This is a nanobody design run against GTPase Der (its EngA-type G domain) from *Caldicellulosiruptor saccharolyticus*.

Target sequence: PTVAIVGRPNVGKSTLFNRLIGERRAIVDDTPGITRDRIVGETEWRGITFNVIDTGGIEPYSEDIILKQMRRQAQFAIDMSDVIIFMVDGKTGLTDADREVANMLRVSKKPIVLAVNKIDNISEQPIIYEFYELGLSDPIPMSAEHGSGVGDVLDAVVSYFDKVG

Starting nanobody: QVQLVETGGGLVQAGGSLRLSCAASGNIGIVNLNGWYRQAPGKQRELVAAISGSGKIYYADSVQGRFTISRDNAKNAVYLQMNSLTPEDTAVYFCNAIVGDEDSGLEPLKYWGQGTQVTVSS

The structures described here, like every gain or loss in binding, were computed by a model of the interface and never measured.

Trial 1 made the change I98L in CDR3 of the starting design, the first running best. I98L was evaluated for its effect on binding to the target, and the predicted call was neutral, so the running best stayed as it was. Numbering runs sequentially along each chain. The binder's I98 lay against the target's Y132 and E133, and L98 did the same. Isoleucine and leucine are similar in size and equally greasy, which probably explains the tie.

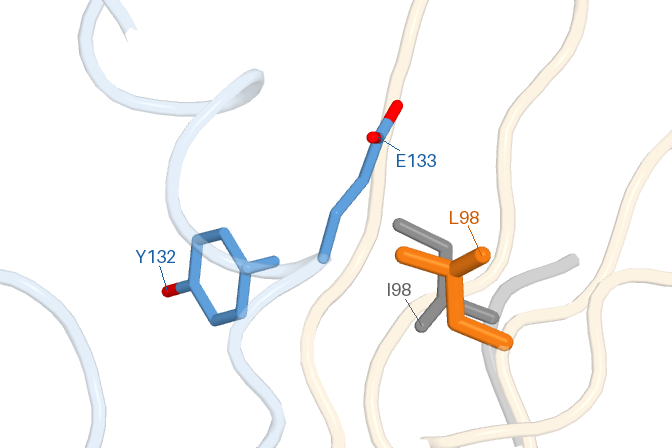
Close-up of I98L, with the old side chain in gray, the new one in orange and the target's Y132 and E133 in blue. These views use one predicted model apiece and draw its polar contacts as dashes; a bond that most other predictions lack is treated as absent in the text.

Trial 2 paired two CDR2 changes, A50F + S52N. For this pair and binding to the target, the predicted direction was downward, and the running best was kept. The binder's A50 had only grazed the target's Y129, while S52 rested on Y132. The model could not place the variant with confidence, so its new contacts are unknown. Phenylalanine is far bulkier than alanine and may have crowded the site, but the pair was tested only together.

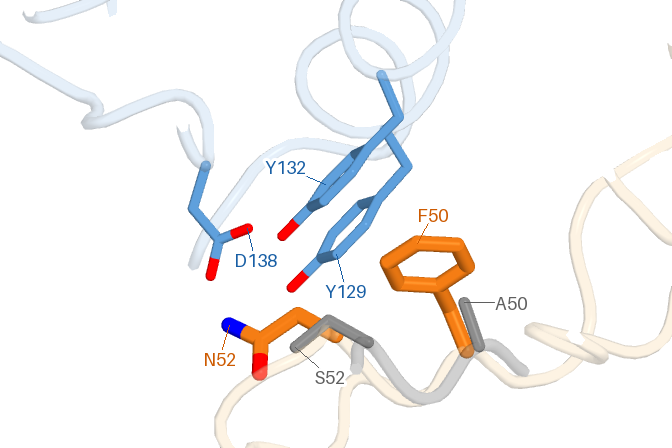
Close-up of A50F and S52N laid onto the earlier design's pose, with the target's Y129, Y132 and D138.

Trial 3 made one change in CDR3, S104G. With S104G, binding came out weaker than for the running best in the model's prediction, and the change was dropped. The binder's S104 had made only slight contact with the target's K109, and no reliable pose was available for G104. So small a contact does not explain the loss; glycine's greater flexibility may have unsettled the loop.

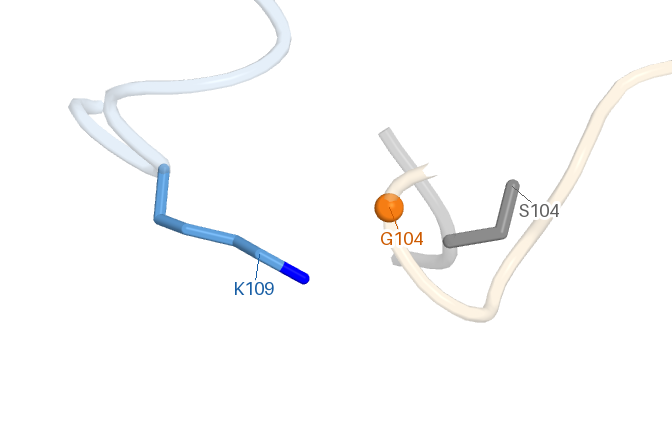
Close-up of S104G beside the target's K109.

Trial 4 combined I30G in CDR1 with P108V in CDR3. Against the target, I30G + P108V made for a worse binder, by prediction, and the running best went on unchanged. The binder's I30 had no steady contact with the target, whereas P108 sat against G135. The variant's pose was too uncertain to read. Valine lacks proline's rigidity, which may have mattered at 108, though the trial cannot separate the two changes.

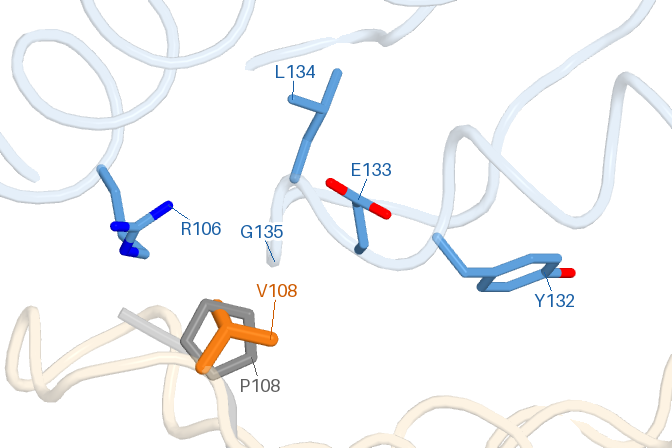
Close-up of P108V, with the target's R106, Y132, E133, L134 and G135.

Trial 5 changed a single CDR3 residue, E102D. E102D was evaluated for its effect on binding to the target, and the predicted call was unfavorable; the running best stood. The binder's E102 had rested against the target's L136. Where D102 would settle could not be modelled reliably. Both residues carry a negative charge, so the likelier reason is length: aspartate is shorter and may not have reached L136 as well.

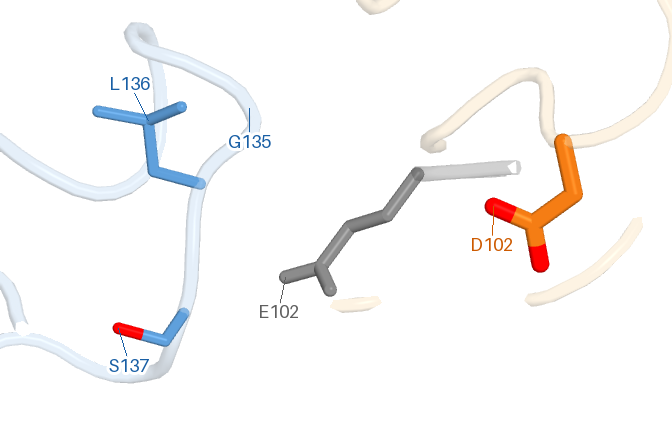
Close-up of E102D laid onto the earlier design's pose, with the target's G135, L136 and S137.

Trial 6 made three changes, Y58L in CDR2 with L106V + P108L in CDR3. For the trio and binding to the target, the predicted direction was downward, and none was carried forward. The binder's Y58 had packed against the target's P126 and Y129, its P108 against G135, and its L106 had only brushed the target's R106. The new contacts could not be resolved. Leucine at 58 is greasy but has neither tyrosine's aromatic ring nor its hydroxyl, a plausible part of the loss, though not one this trial isolates.

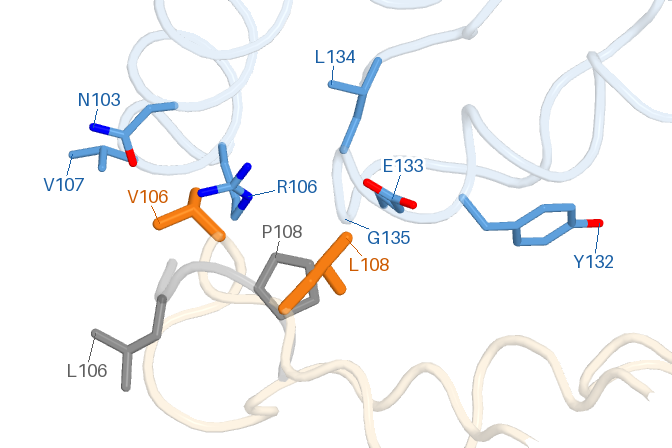
Close-up of L106V and P108L laid onto the earlier design's pose, with the target's N103, R106, V107, Y132, E133, L134 and G135.

Trial 7 returned to CDR2 with S52F alone. With S52F, binding came out weaker than for the running best, again as a prediction, and serine was retained. The binder's S52 had nestled against the target's Y132. One might expect an aromatic ring to suit a tyrosine, yet the model found no dependable placement for F52. The simplest inference is size: phenylalanine is much larger than serine and may not have fitted.

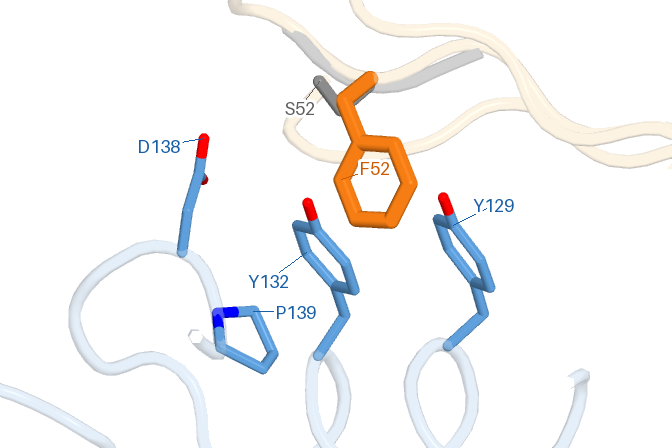
Close-up of S52F laid onto the earlier design's pose, with the target's Y129, Y132, D138 and P139.

Trial 8 spread three changes over the three loops: N32I in CDR1, S54R in CDR2 and P108H in CDR3. Against the target, N32I + S54R + P108H made for a worse binder, the model predicted, and the running best was untouched. The binder's N32 had lightly touched the target's Y132, S54 had hydrogen-bonded to D138, and P108 had sat on G135. None of the replacements could be positioned confidently. Arginine's charge should be attracted to D138, but it is much larger than serine, and that bulk may have cost more than the charge gained. The blame cannot be divided among the three.

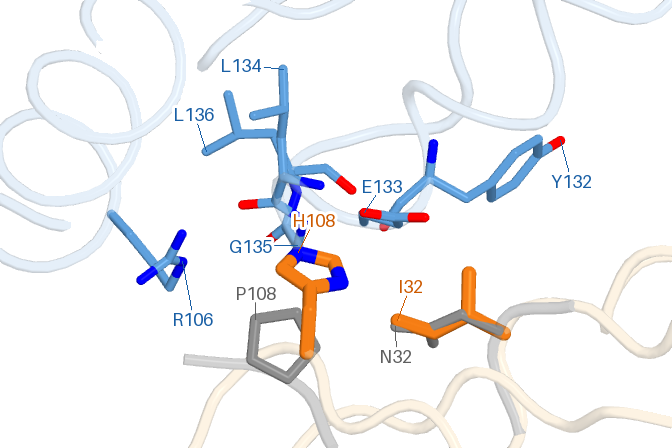
Close-up of N32I and P108H laid onto the earlier design's pose, with the target's R106, Y132, E133, L134, G135 and L136.

Trial 9 tested A50Y by itself in CDR2. A50Y was evaluated for its effect on binding to the target, and the predicted call was unfavorable, so alanine remained. The binder's A50 had made only a slight touch on the target's Y129, and Y50 had no trustworthy pose. Here the large side chain was tested without a partner, which supports the idea that bulk is poorly tolerated at 50.

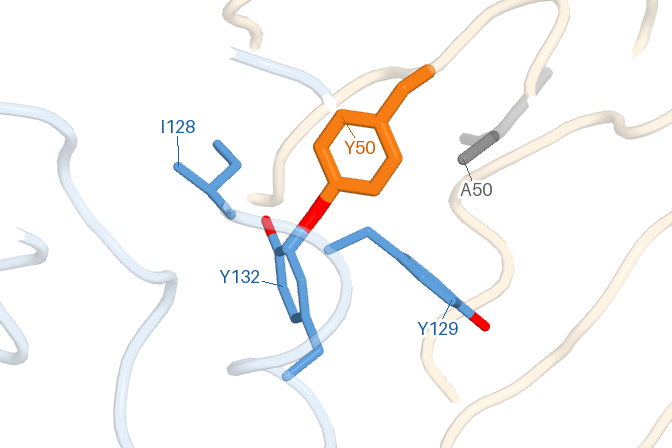
Close-up of A50Y, with the target's I128, Y129 and Y132.

Trial 10 joined L33F in CDR1 to Y58R in CDR2. For L33F + Y58R and binding to the target, the predicted direction was downward, and the running best held. The binder's L33 had packed on the target's Y129 and Y132, and Y58 on P126 and Y129. The variant's contacts stayed unresolved. Arginine swaps an aromatic ring for a charged chain, a doubtful match for a proline and a tyrosine, but L33F may have contributed too.

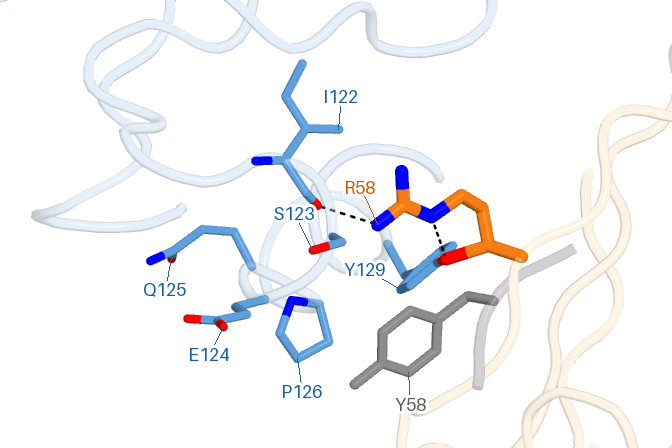
Close-up of Y58R, with the target's I122, S123, E124, Q125, P126 and Y129.

Trial 11 put L33K in CDR1 together with I98V + S104G in CDR3. With these three changes, binding came out weaker than for the running best, according to the prediction, and all were set aside. The binder's L33 had lain on the target's Y129 and Y132, I98 on Y132 and E133, and S104 had skimmed K109. The model gave no firm picture of the replacements. S104G had already been unfavorable alone, so it may account for some of the loss; the shares of the other two are unknown.

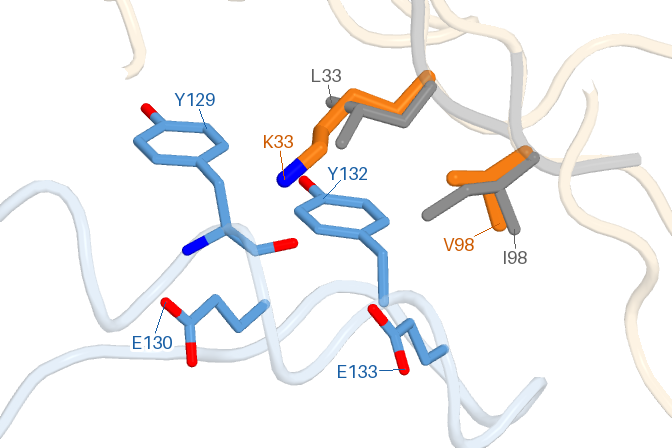
Close-up of L33K and I98V laid onto the earlier design's pose, with the target's Y129, E130, Y132 and E133.

Trial 12 made one CDR3 change, D103G. Against the target, D103G made for a worse binder, as predicted by the model, and aspartate was kept. The binder's D103 had used its backbone to hydrogen-bond to the target's K109, and no confident arrangement was found for G103. Glycine has a backbone too, so that bond alone does not explain the result. Losing aspartate's negative charge near the positive K109 may have hurt.

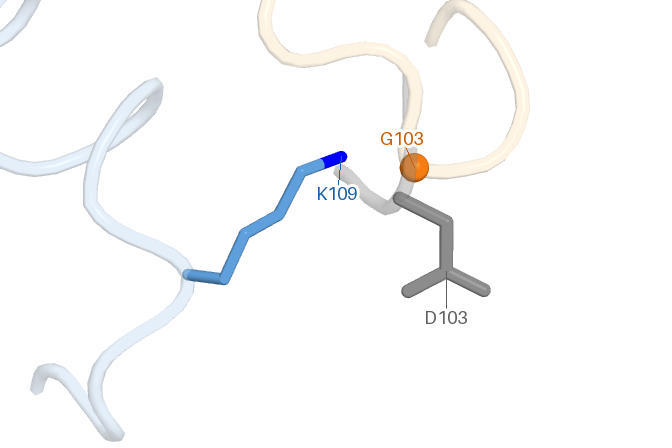
Close-up of D103G beside the target's K109.

Trial 13 combined S52A in CDR2 with K110G in CDR3. S52A + K110G was evaluated for its effect on binding to the target, and the predicted call was unfavorable; the running best did not change. The binder's S52 had rested on the target's Y132, and K110 had formed a salt bridge with E133. The variant could not be placed reliably. Glycine has no charge to offer E133, a likely source of loss, although S52A was changed at the same time.

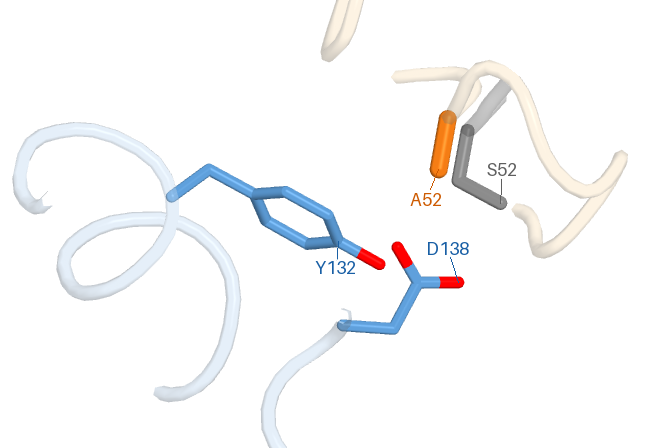
Close-up of S52A, with the target's Y132 and D138.

Trial 14 changed one CDR1 residue, L33G. For L33G and binding to the target, the predicted direction was upward, and by a large margin, so L33G became the new running best. The binder's L33 had packed on the target's Y129 and Y132. With glycine there, the backbones of G33, N34 and G35 all hydrogen-bonded to Y129, and the binder's Y58 gained packing on I128. Removing a bulky side chain probably let the binder's backbone come closer to Y129.

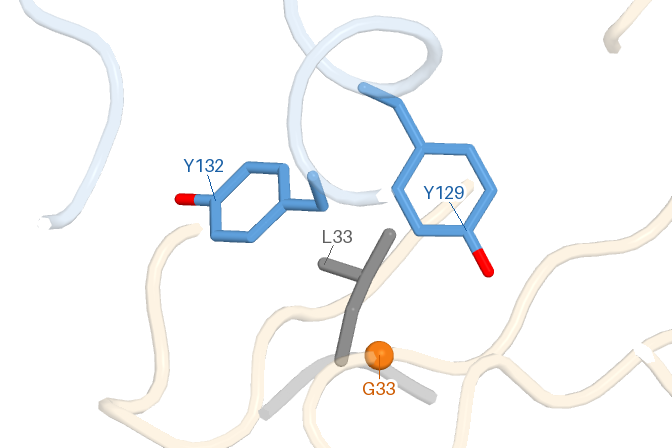
Close-up of L33G, with the target's Y129 and Y132.

Trial 15 built on that design with N32L in CDR1 + S54T in CDR2. With N32L + S54T, binding came out stronger than for the running best, by a plain predicted margin, and both changes were carried forward. The listed contacts hardly moved: residue 32 still only touched the target's Y132 and G135, and residue 54 still hydrogen-bonded to D138. Threonine keeps serine's hydroxyl, which fits the surviving bond, but the contacts do not explain the gain.

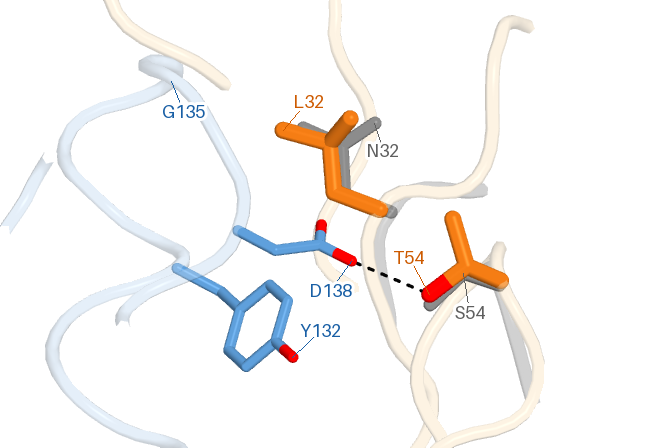
Close-up of N32L and S54T, with the target's Y132, G135 and D138.

Trial 16 made G33P in CDR1, Y58S in CDR2 and L106G in CDR3. Against the target, G33P + Y58S + L106G made for a far worse binder in the prediction, and all three were discarded. The binder's G33 had hydrogen-bonded to the target's Y129 through its backbone, Y58 had packed on I128 and Y132 and hydrogen-bonded to Y132, and L106 had barely met the target's R106. No confident pose emerged. Serine is too small to replace tyrosine's packing, and that may be part of the damage, but the three were not separated.

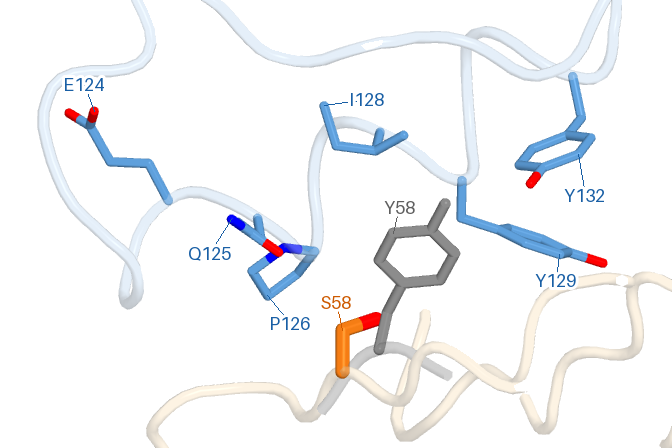
Close-up of Y58S, with the target's E124, Q125, P126, I128, Y129 and Y132.

Trial 17 combined Y59L in CDR2 with N96Q + G100R in CDR3. The trio was evaluated for its effect on binding to the target, and the predicted call was favorable, a plain gain that made it the new running best. The binder's Q96 kept N96's hydrogen bond to the target's Y129 and also packed on it, as glutamine's longer side chain might allow. Y58 gained packing on Y129 as well. L59 still only touched P126, and R100, like G100, had no steady contact. Credit belongs to the set.

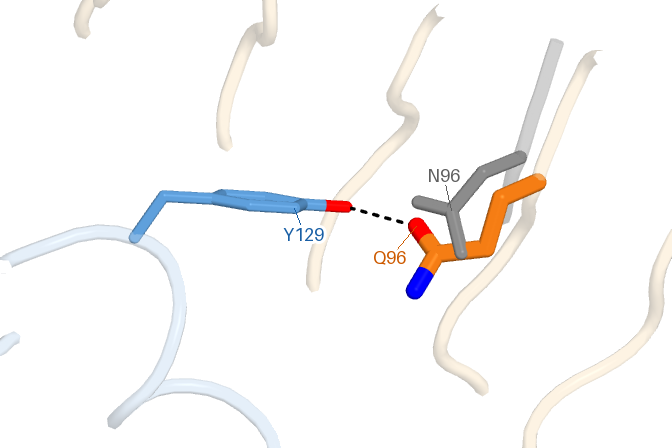
Close-up of N96Q beside the target's Y129.

Trial 18 placed L32P + G33V in CDR1 and G105Y in CDR3. For these changes and binding to the target, the predicted direction was steeply downward, and the running best was kept. This variant could be examined: the binder's V33 packed on the target's Y129 and Y132, and Y105 on V107 and K109, where glycines had made only light contact. Yet N34 lost its backbone hydrogen bond to Y129, L47 its packing on P126, and Y58 its packing on Y129. The added bulk may have displaced the binder, so new contacts came at the price of better ones.

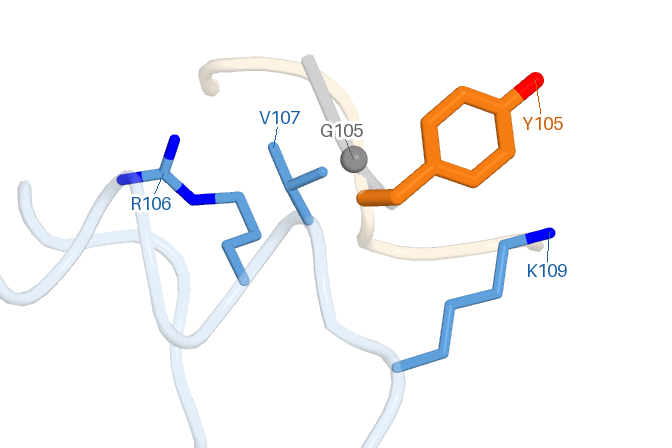
Close-up of G105Y, with the target's R106, V107 and K109.

The overall best was therefore the design from trial 17, predicted to bind far better than the start. It carries N32L, L33G, S54T, Y59L, N96Q and G100R.

Final design: QVQLVETGGGLVQAGGSLRLSCAASGNIGIVLGNGWYRQAPGKQRELVAAISGTGKIYLADSVQGRFTISRDNAKNAVYLQMNSLTPEDTAVYFCQAIVRDEDSGLEPLKYWGQGTQVTVSS

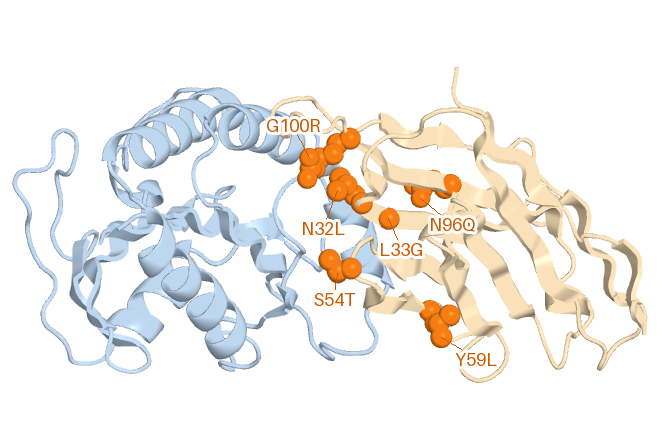
The whole final complex, with the target in pale blue, the binder in pale orange and the side chains that differ from the start as orange spheres.

What this target wants from a binder, as far as the predictions show, is a close fit around its Y129 and Y132. At 33 they favor glycine: it gave the large gain alone, and every larger residue tried there later, or in place of the original leucine, sat in a losing combination. The backbones of N34 and G35 then hold Y129. Small residues are also favored at 50 and 52, where A50Y and S52F each lost alone.

Position 58 calls for tyrosine, which packs on P126, I128, Y129 and Y132; leucine, arginine and serine all appeared in losing sets, though never alone. Position 96 suits a polar side chain that can hydrogen-bond to Y129, with glutamine in the best design. Position 98 wants a greasy residue, and isoleucine and leucine were equivalent. A small hydroxyl residue at 54 keeps the bond to D138.

Charge matters at the edges. K110 pairs with the target's E133, and in the final design D103 forms a salt bridge with K109. E102, D103 and S104 are best left alone, since a single change at each was unfavorable. P108 is also worth keeping, with less certainty, because its replacements were always tested in company. The predictions advise against adding bulk near Y129 merely to gain contacts, and against giving up tyrosine at 58.